The starting design is an antibody Fv aimed at a DUF2087 domain-containing protein from Cyanophyceae, and it has no reliably predicted way of sitting on that target. All structures here are computed, and every effect on binding is a judgement drawn from a modelled interface rather than a measurement.

Target sequence: MANSKLETWENKVLKSYLDGIKIIRIPASRKKRFVVLRWLVRKFEPDLIYKESQVNEIISVHHSDFATLRRELIGYQLMERENSMYWRLPASLWKSENEIMQHRI

Starting design: VH: QVQLVQSGAEVKKPGASVKVSCKASGYTFTKDVMHWVRQAPGQGLEWMGYIIPKYNYAKYHQNFKDRVTMTRDTSISTAYMELSRLRSDDTAVYYCARGNRKSGWHHLLDYWGQGTTVTVSS VL: DIVMSQSPSSLSASVGDRVTITCKSSQSLYISAFGKNHLAWYQQKPGKSPKLLIYWASSLQSGVPDRFSGSGSGTDFTLTISSLQPEDFATYYCQQYRSGATFGQGTKLEIK

Predicted complex (target, then binder):
């Protein structure tokens, strides 16, 4: 109710793809997927380094396809990996929507 | 044989700035995090912040964020801490310390520099 | 910040004594996703930089003598030196590394 007058496009995406803490489905659109991934990456503590199994465990709370979402977090440059260890990038280092859309898959 | 070698002692007047260097060797400088910690005479250890050399990204403790700048030069494996608008209570030994990311942690400080004494007197 | 409190502030002991130093945090340092307590102990001798002794509350850093041990969980932690040696007279700090870095005020261990 508090945000019913002004609702960003990103909030509309989240309402469409979330049910409580669950991701209903992974968006096919890169633009919408980036919104959902930024929501998901905030479930990670910014100063921690995770084993792959810990990343999978955190993601699986929100969606069963943790392998796809884990790879997408890396691919969208929201997390980084080295030697099977993962960490969340600080939000100030996240790419803008335009920067993500300019990099071809 | 990780080694952190810091620049020499400094004497400054209030209002000046100081820039302390920390040269790293014995590991890949860009794979870990560099912290700065200070210790006033007879006092405990006070964390100031860290830099991630790979990204030139720094995070500062709230008490210092308006006056501290942390930088690095990856070509010489050297981190820097600059503290501006010095006050007499900034008199301390300033340490660099490595945060070892391989142990699963940014904030575990496994190797320390020898310390740099900064004296601020009017 | 997570506040760290050490006890005692200073301690006098003799070579060969068993010494314990306690550290209490204002919040739990246990993170279940890691199964670890994010607590470290450091030794600092006069005029020297701190040296890491113990990490994850009870893991001994490489090159540290096994007379040093750490214990505890959650908010309450202990550093023990089983048989004090002349080189062990120093100031000891606990540090939390769950969120940022916060140090206890230190415990000065002096020769009796």
């Amino acid at each position: 109710m508090a945000n019913s007058k002004l609702e960003t496009w990103e909030n509309k995406v989240l309402k469409s793809y979330l049910d409580g803490i669950k991701i209903i489905r992974i968006p096919a659109s890169r633009k919408k997927r980036f919104v959902v991934l930024r929501w998901l990456v905030r479930k990670f503590e910014p100063d921690l380094i995770y084993k792959e199994s810990q990343v999978n465990e955190i993601i699986s709370v929100h969606h069963s396809d943790f392998a796809t979402l884990r790879r997408e977090l890396i691919g969208y440059q929201l997390m980084e990996r080295e030697n099977s260890m993962y960490w969340r990038l600080p939000a100030s280092l996240w790419k803008s929507e335009n920067e993500i859309m300019q990099h071809r898959i | 044989q990780v080694q952190l070698v810091q620049s020499g002692a400094e004497v400054k007047k209030p209002g000046a700035s100081v820039k302390v260097s920390c040269k790293a060797s014995g590991y890949t400088f860009t794979k870990d995090v560099m912290h700065w910690v200070r210790q006033a005479p007879g006092q405990g250890l006070e964390w100031m912040g860290y830099i991630i050399p790979k990204y030139n990204y720094a995070k500062y403790h709230q008490n210092f964020k308006d006056r501290v700048t942390m930088t690095r030069d990856t070509s010489i494996s050297t981190a820097y801490m600059e503290l501006s608008r010095l006050r007499s209570d900034d008199t301390a030994v300033y340490y660099c310390a490595r945060g070892n990311r391989k142990s699963g942690w940014h904030h575990l400080l496994d190797y320390w520099g020898q310390g740099t004494t900064v004296t601020v007197s009017s | 910040d997570i506040v760290m409190s050490q006890s005692p502030s200073s301690l006098s002991a003799s070579v060969g004594d068993r010494v314990t130093i306690t550290c209490k945090s204002s919040q739990s340092l246990y993170i279940s996703a890691f199964g670890k307590n994010h607590l470290a102990w450091y030794q600092q001798k006069p005029g020297k930089s701190p040296k890491l002794l113990i990490y994850w509350a009870s893991s001994l850093q490489s090159g540290v003598p096994d007379r040093f041990s750490g214990s505890g969980s959650g908010t309450d932690f202990t550093l023990t030196i089983s048989s004090l040696q002349p080189e062990d007279f120093a100031t000891y700090y606990c540090q939390q590394y769950r969120s940022g870095a916060t140090f206890g005020q230190g415990t000065k261990l002096e020769i009796k």

Binder residues carry the prefix VH or VL, and numbering runs sequentially along each chain rather than by an antibody scheme. Each design is made from the current lead, initially the starting design, and compared with it.

The first design carries VH Y57N in CDR-H2, where the uncertain pose leaves the tyrosine's partners unknown. In silico, affinity declines relative to the current lead, and the edit is dropped. The variant cannot be placed reliably either, so no contact explains why a small amide does less well than the ring.

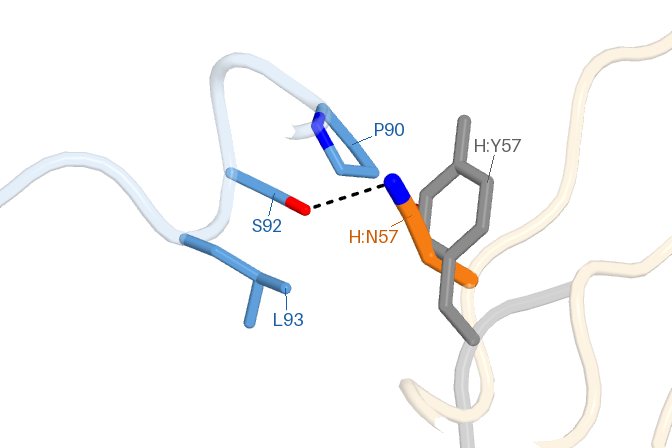
VH Y57N with target P90, S92 and L93, showing the old side chain in gray, the new one in orange and the target residues in blue. Here and below, any dashes link polar atoms that lie close in one sampled model; the text goes by what most predictions agree on, which may be fewer bonds.

VH Y55N makes the same exchange nearby in CDR-H2, again at a tyrosine with no assignable contacts. Once it is in the sequence, affinity is expected to be lower, so the tyrosine stays. The pose is still unresolved, and a role for the aromatic ring can only be surmised.

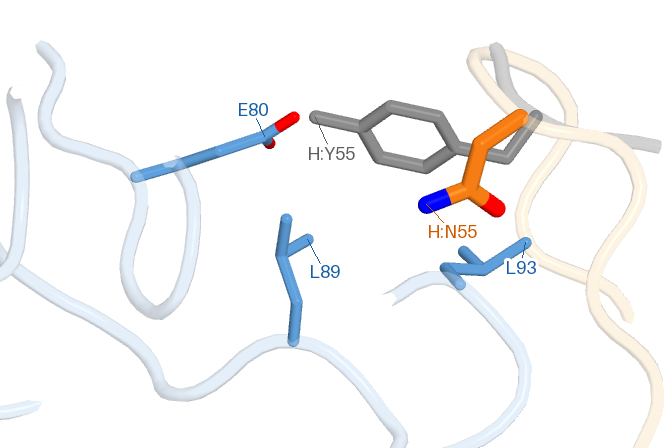
VH Y55N with target E80, L89 and L93.

VL A33I puts a larger, branched side chain in CDR-L1, in place of an alanine whose surroundings are unknown. The modelled interface is plausibly far more stable, and this design becomes the current lead. The Fv now takes a definite pose, with VL I33 lying against Q54, E57 and I58 on a target helix and its backbone hydrogen-bonded to Q54. Isoleucine probably covers a patch that a methyl group cannot reach, helping to fix the binder's orientation.

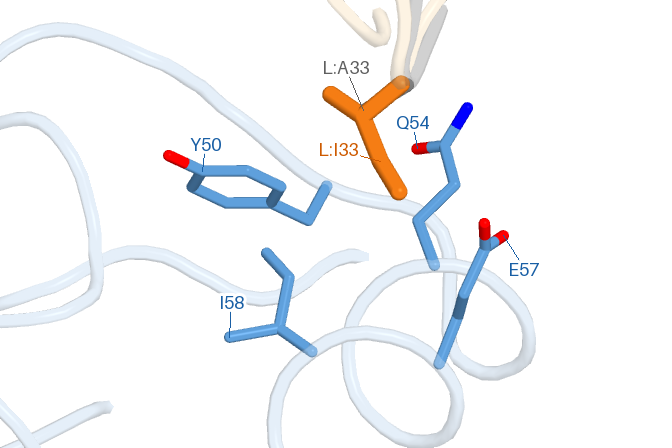
VL A33I with target Y50, Q54, E57 and I58.

VH Y50H alters a CDR-H2 tyrosine that hydrogen-bonds to D47 in a target loop. The predicted interaction suffers, and the current lead stands. The histidine finds no lasting partner. Target D47 gains a bond from the VL G100 backbone but loses that from VH H107, while VH S103 leaves target I49 and M85. Histidine can donate a hydrogen bond, but it is probably too short to reach the carboxylate from here.

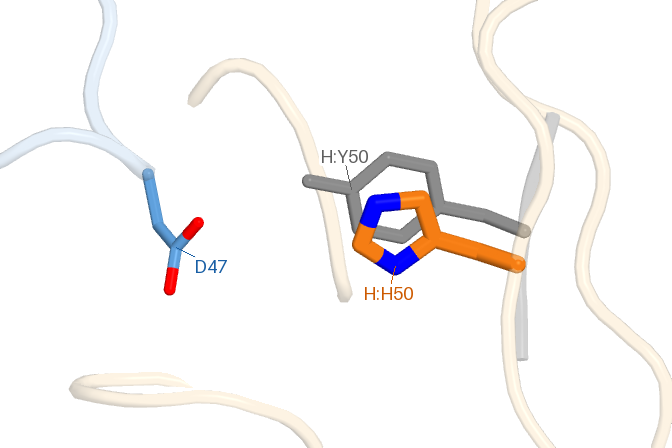
VH Y50H with target D47.

VL R98M removes the charge from a CDR-L3 residue that only grazes target L48. With this edit included, the binder is expected to underperform the current lead, so arginine is retained. Methionine brushes target D47 and L48, VH Y55 loses its hydrogen bond to target W87, and VH S103 parts from target I49 and M85. The local contacts explain little, although a positive charge may suit this acidic loop.

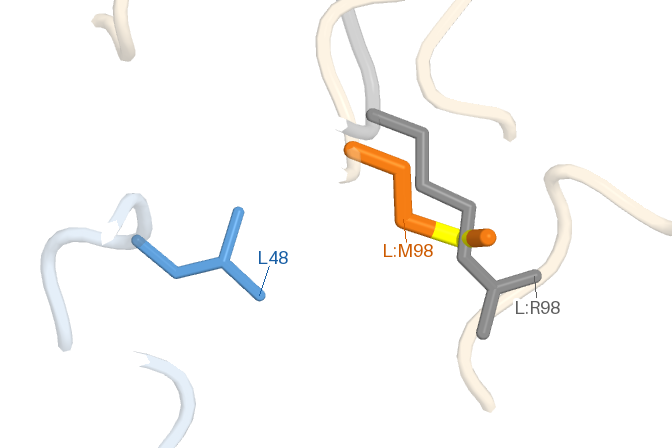
VL R98M with target L48.

VH S103D changes a CDR-H3 serine that hydrogen-bonds to target Q54 and the I49 backbone and rests against target K51 and M85. Computed affinity is on par with that of the current lead, and the edit is not adopted. Aspartate keeps only a glancing contact with M85, which suggests that the serine's interactions contribute little overall.

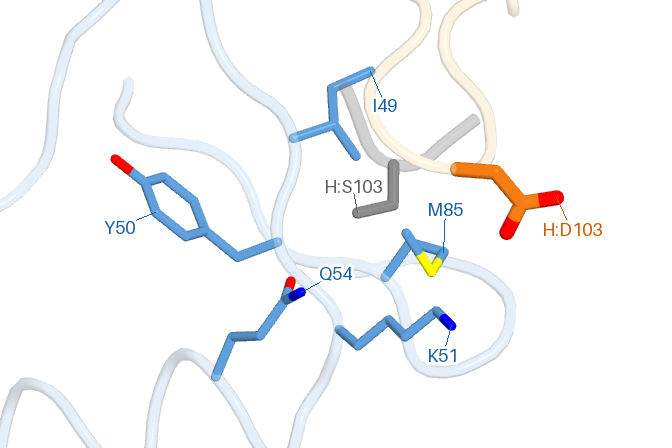
VH S103D with target I49, Y50, K51, Q54 and M85.

VH H106W enlarges a CDR-H3 residue that lies against target D47 and hydrogen-bonds to its backbone. With tryptophan in place, predicted affinity is essentially unchanged, and histidine stays. The indole settles against target I49 and W87 instead, so new nonpolar contact may roughly repay the lost polar one.

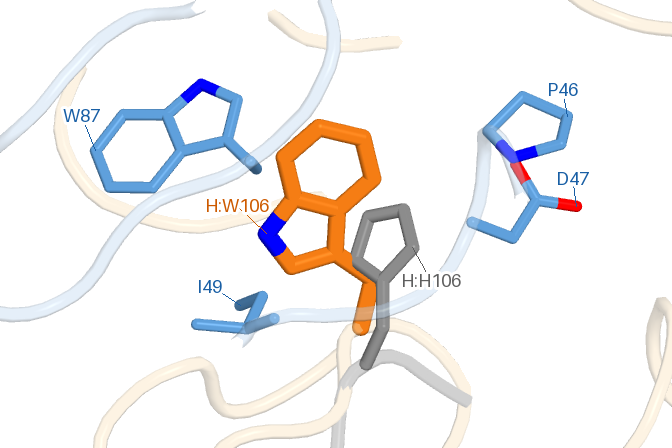
VH H106W with target P46, D47, I49 and W87.

VH Y57D puts a carboxylate in place of the CDR-H2 ring that, in the current lead, rests on target P90. The interface is predicted to be far less stable, and the edit is discarded. The binder no longer has a dependable pose. Aromatic rings pair well with proline, and a short, strongly hydrated aspartate probably cannot supply that surface.

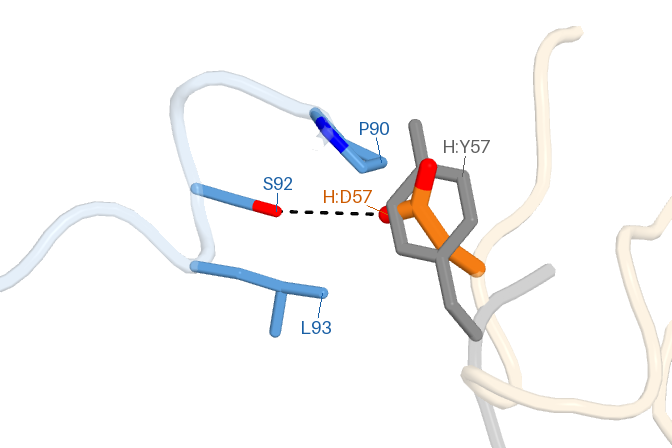
VH Y57D with target P90, S92 and L93.

VH K59H replaces the CDR-H2 lysine that forms a salt bridge with target D47. The modelled interaction weakens, leaving the current lead in place. Histidine makes no persistent contact, and the links from VH Y55 to target W87 and from VH S103 to target I49 and M85 disappear. Being shorter and mostly neutral, histidine is probably a poor partner for the aspartate at this distance.

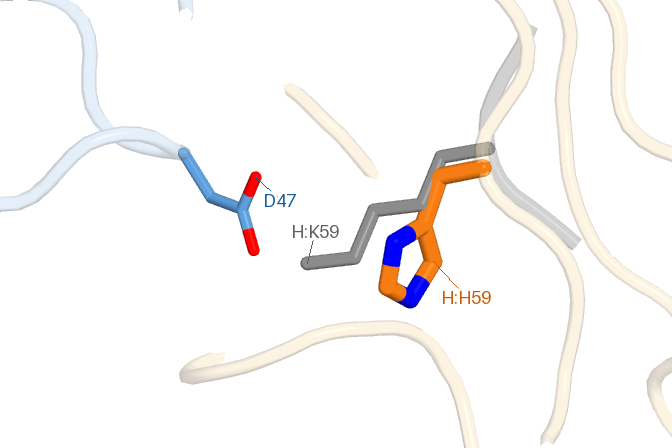
VH K59H with target D47.

VL F34L trims a CDR-L1 side chain that nestles among target L48, I49, Y50 and Q54. The edited binder is expected to track the current lead closely and does not replace it. Leucine keeps these partners except I49. Elsewhere, VH Y57 gains target L93 and VL H38 gains target L48, while VH Y55 loses its bond to target W87 and VH S103 leaves target I49 and M85. The changes appear to balance, so aromaticity may be optional here.

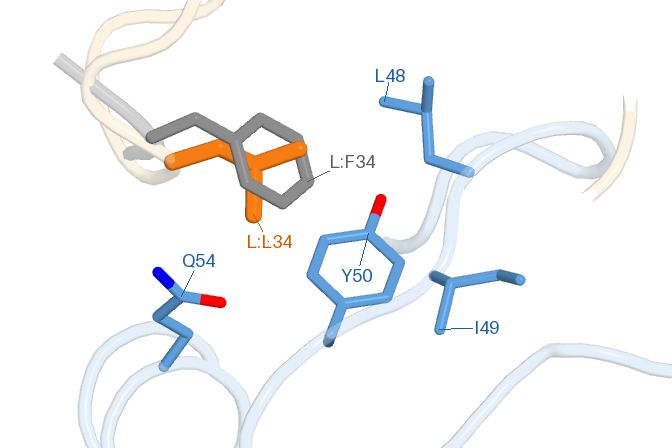
VL F34L with target L48, I49, Y50 and Q54.

VH H107L places a nonpolar residue in CDR-H3 where histidine both touches and hydrogen-bonds to target D47. In silico, affinity is about level with that of the current lead, which is kept. Leucine still touches D47 but cannot bond to it. VH S103 loses target I49 and M85, and VL F34 also slips off I49. The histidine's bond seems dispensable, perhaps because the aspartate has other partners.

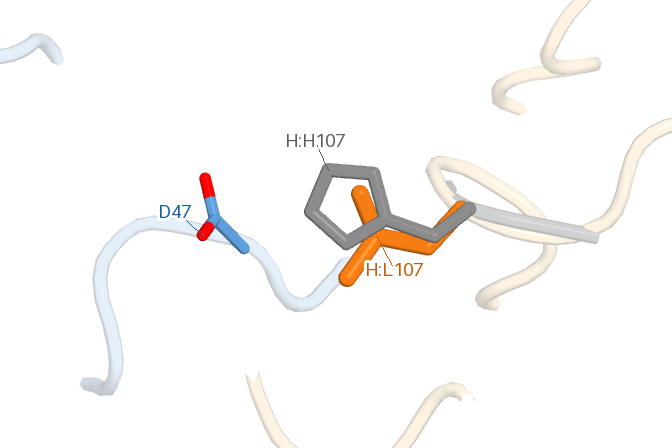
VH H107L with target D47.

VH Y57K exchanges the tyrosine over target P90 for a flexible, positively charged chain. Once lysine is present, affinity is expected to be far lower, and the edit is set aside. The pose again becomes uncertain. Since asparagine, aspartate and lysine all fall short here, the loss of the ring is a likelier cause than any particular charge.

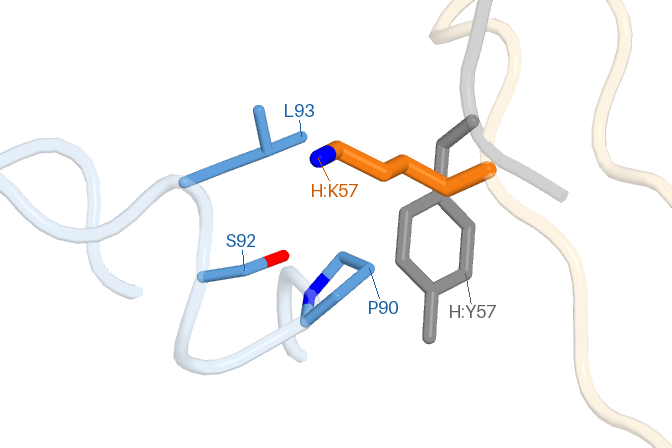
VH Y57K with target P90, S92 and L93.

VH W105S shrinks a CDR-H3 tryptophan that has no consistent contact with the target. The computed interface is plausibly more stable, and this design becomes the current lead, carrying VL A33I with it. Serine lightly meets target D47, L48 and I49. Next to it, VH H106 gains a backbone-to-backbone hydrogen bond with D47, although VH S103 gives up target I49 and M85. Removing bulk probably lets the main chain of CDR-H3 fit more closely against the target loop.

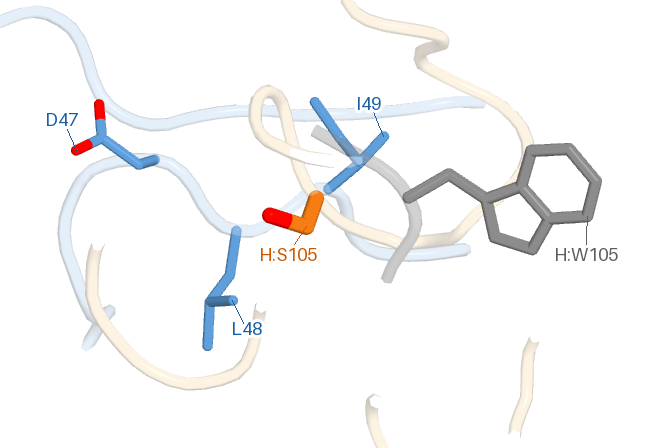
VH W105S with target D47, L48 and I49.

VH H107N substitutes a compact amide for the histidine that touches and hydrogen-bonds to target D47. The predicted interaction benefits, and the edit joins the current lead. Asparagine preserves both kinds of contact, and the backbone of VL G100 in CDR-L3 now bonds to D47 as well. The smaller side chain may make room for this bond while still donating its own, which leucine cannot do, although leucine was tested in an earlier background.

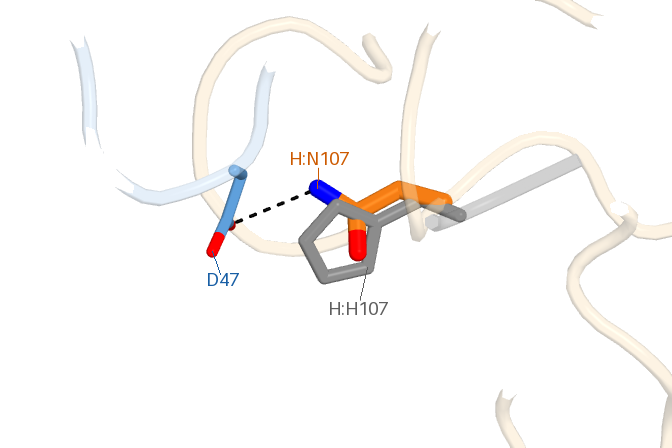
VH H107N with target D47.

VH S105Y introduces an aromatic ring where serine skims target D47, L48 and I49. As long as it is included, the binder is predicted to trail the current lead, so serine remains. Tyrosine holds no stable contact, and VH H106 trades its main-chain bond to the target D47 backbone for one from its side chain. This echoes the tryptophan arrangement and supports the inference that bulk here hinders backbone pairing.

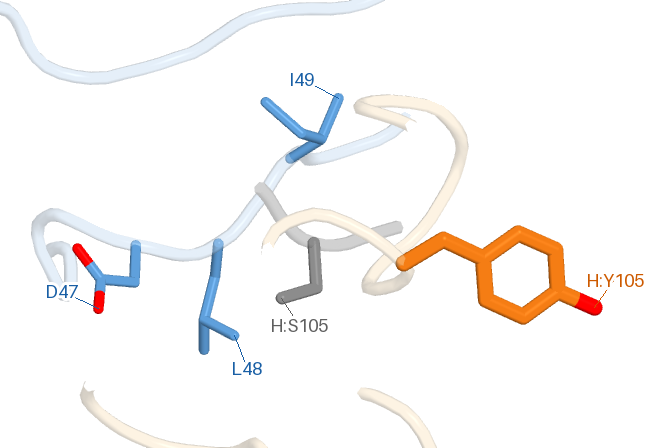
VH S105Y with target D47, L48 and I49.

The best design overall combines VL A33I, VH W105S and VH H107N. It has a confidently modelled interface and is predicted to bind far better than the starting design.

Final design: VH: QVQLVQSGAEVKKPGASVKVSCKASGYTFTKDVMHWVRQAPGQGLEWMGYIIPKYNYAKYHQNFKDRVTMTRDTSISTAYMELSRLRSDDTAVYYCARGNRKSGSHNLLDYWGQGTTVTVSS VL: DIVMSQSPSSLSASVGDRVTITCKSSQSLYISIFGKNHLAWYQQKPGKSPKLLIYWASSLQSGVPDRFSGSGSGTDFTLTISSLQPEDFATYYCQQYRSGATFGQGTKLEIK

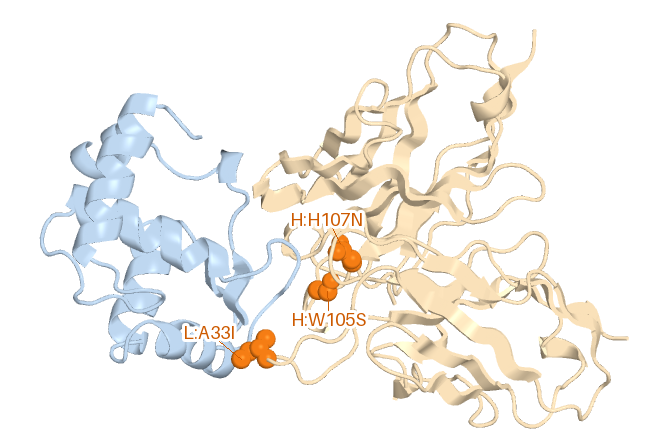
The whole final complex, with the target in pale blue, the binder in pale orange and the side chains that differ from the start as orange spheres.

The predictions favor a binder that surrounds target D47 with hydrogen-bond donors and positive charge: tyrosine at VH 50, lysine at VH 59, asparagine at VH 107 and the backbone of VL G100. They also favor a small residue at VH 105, between VH G104 and VH H106, whose backbones pair with those of target I49 and D47.

Nonpolar contacts flank this polar centre. Isoleucine at VL 33 meets the target helix, while VL I31 and a sizeable hydrophobic residue at VL 34 cover target L48. Tyrosine at VH 57 rests on target P90, and tyrosine at VH 55 lies against target L89 and L93 while bonding to E80 and W87. Salt bridges join VH K31, VH K54 and VL R98 to target E82, E80 and E45 respectively, though only the arginine was varied.

The edits tried at VH 103, VH 106 and VL 34 suggest some latitude there. The predictions argue against histidine at VH 50 or VH 59, methionine at VL 98, asparagine at VH 55, a bulky aromatic at VH 105 and, most strongly, a charged side chain in place of the ring at VH 57.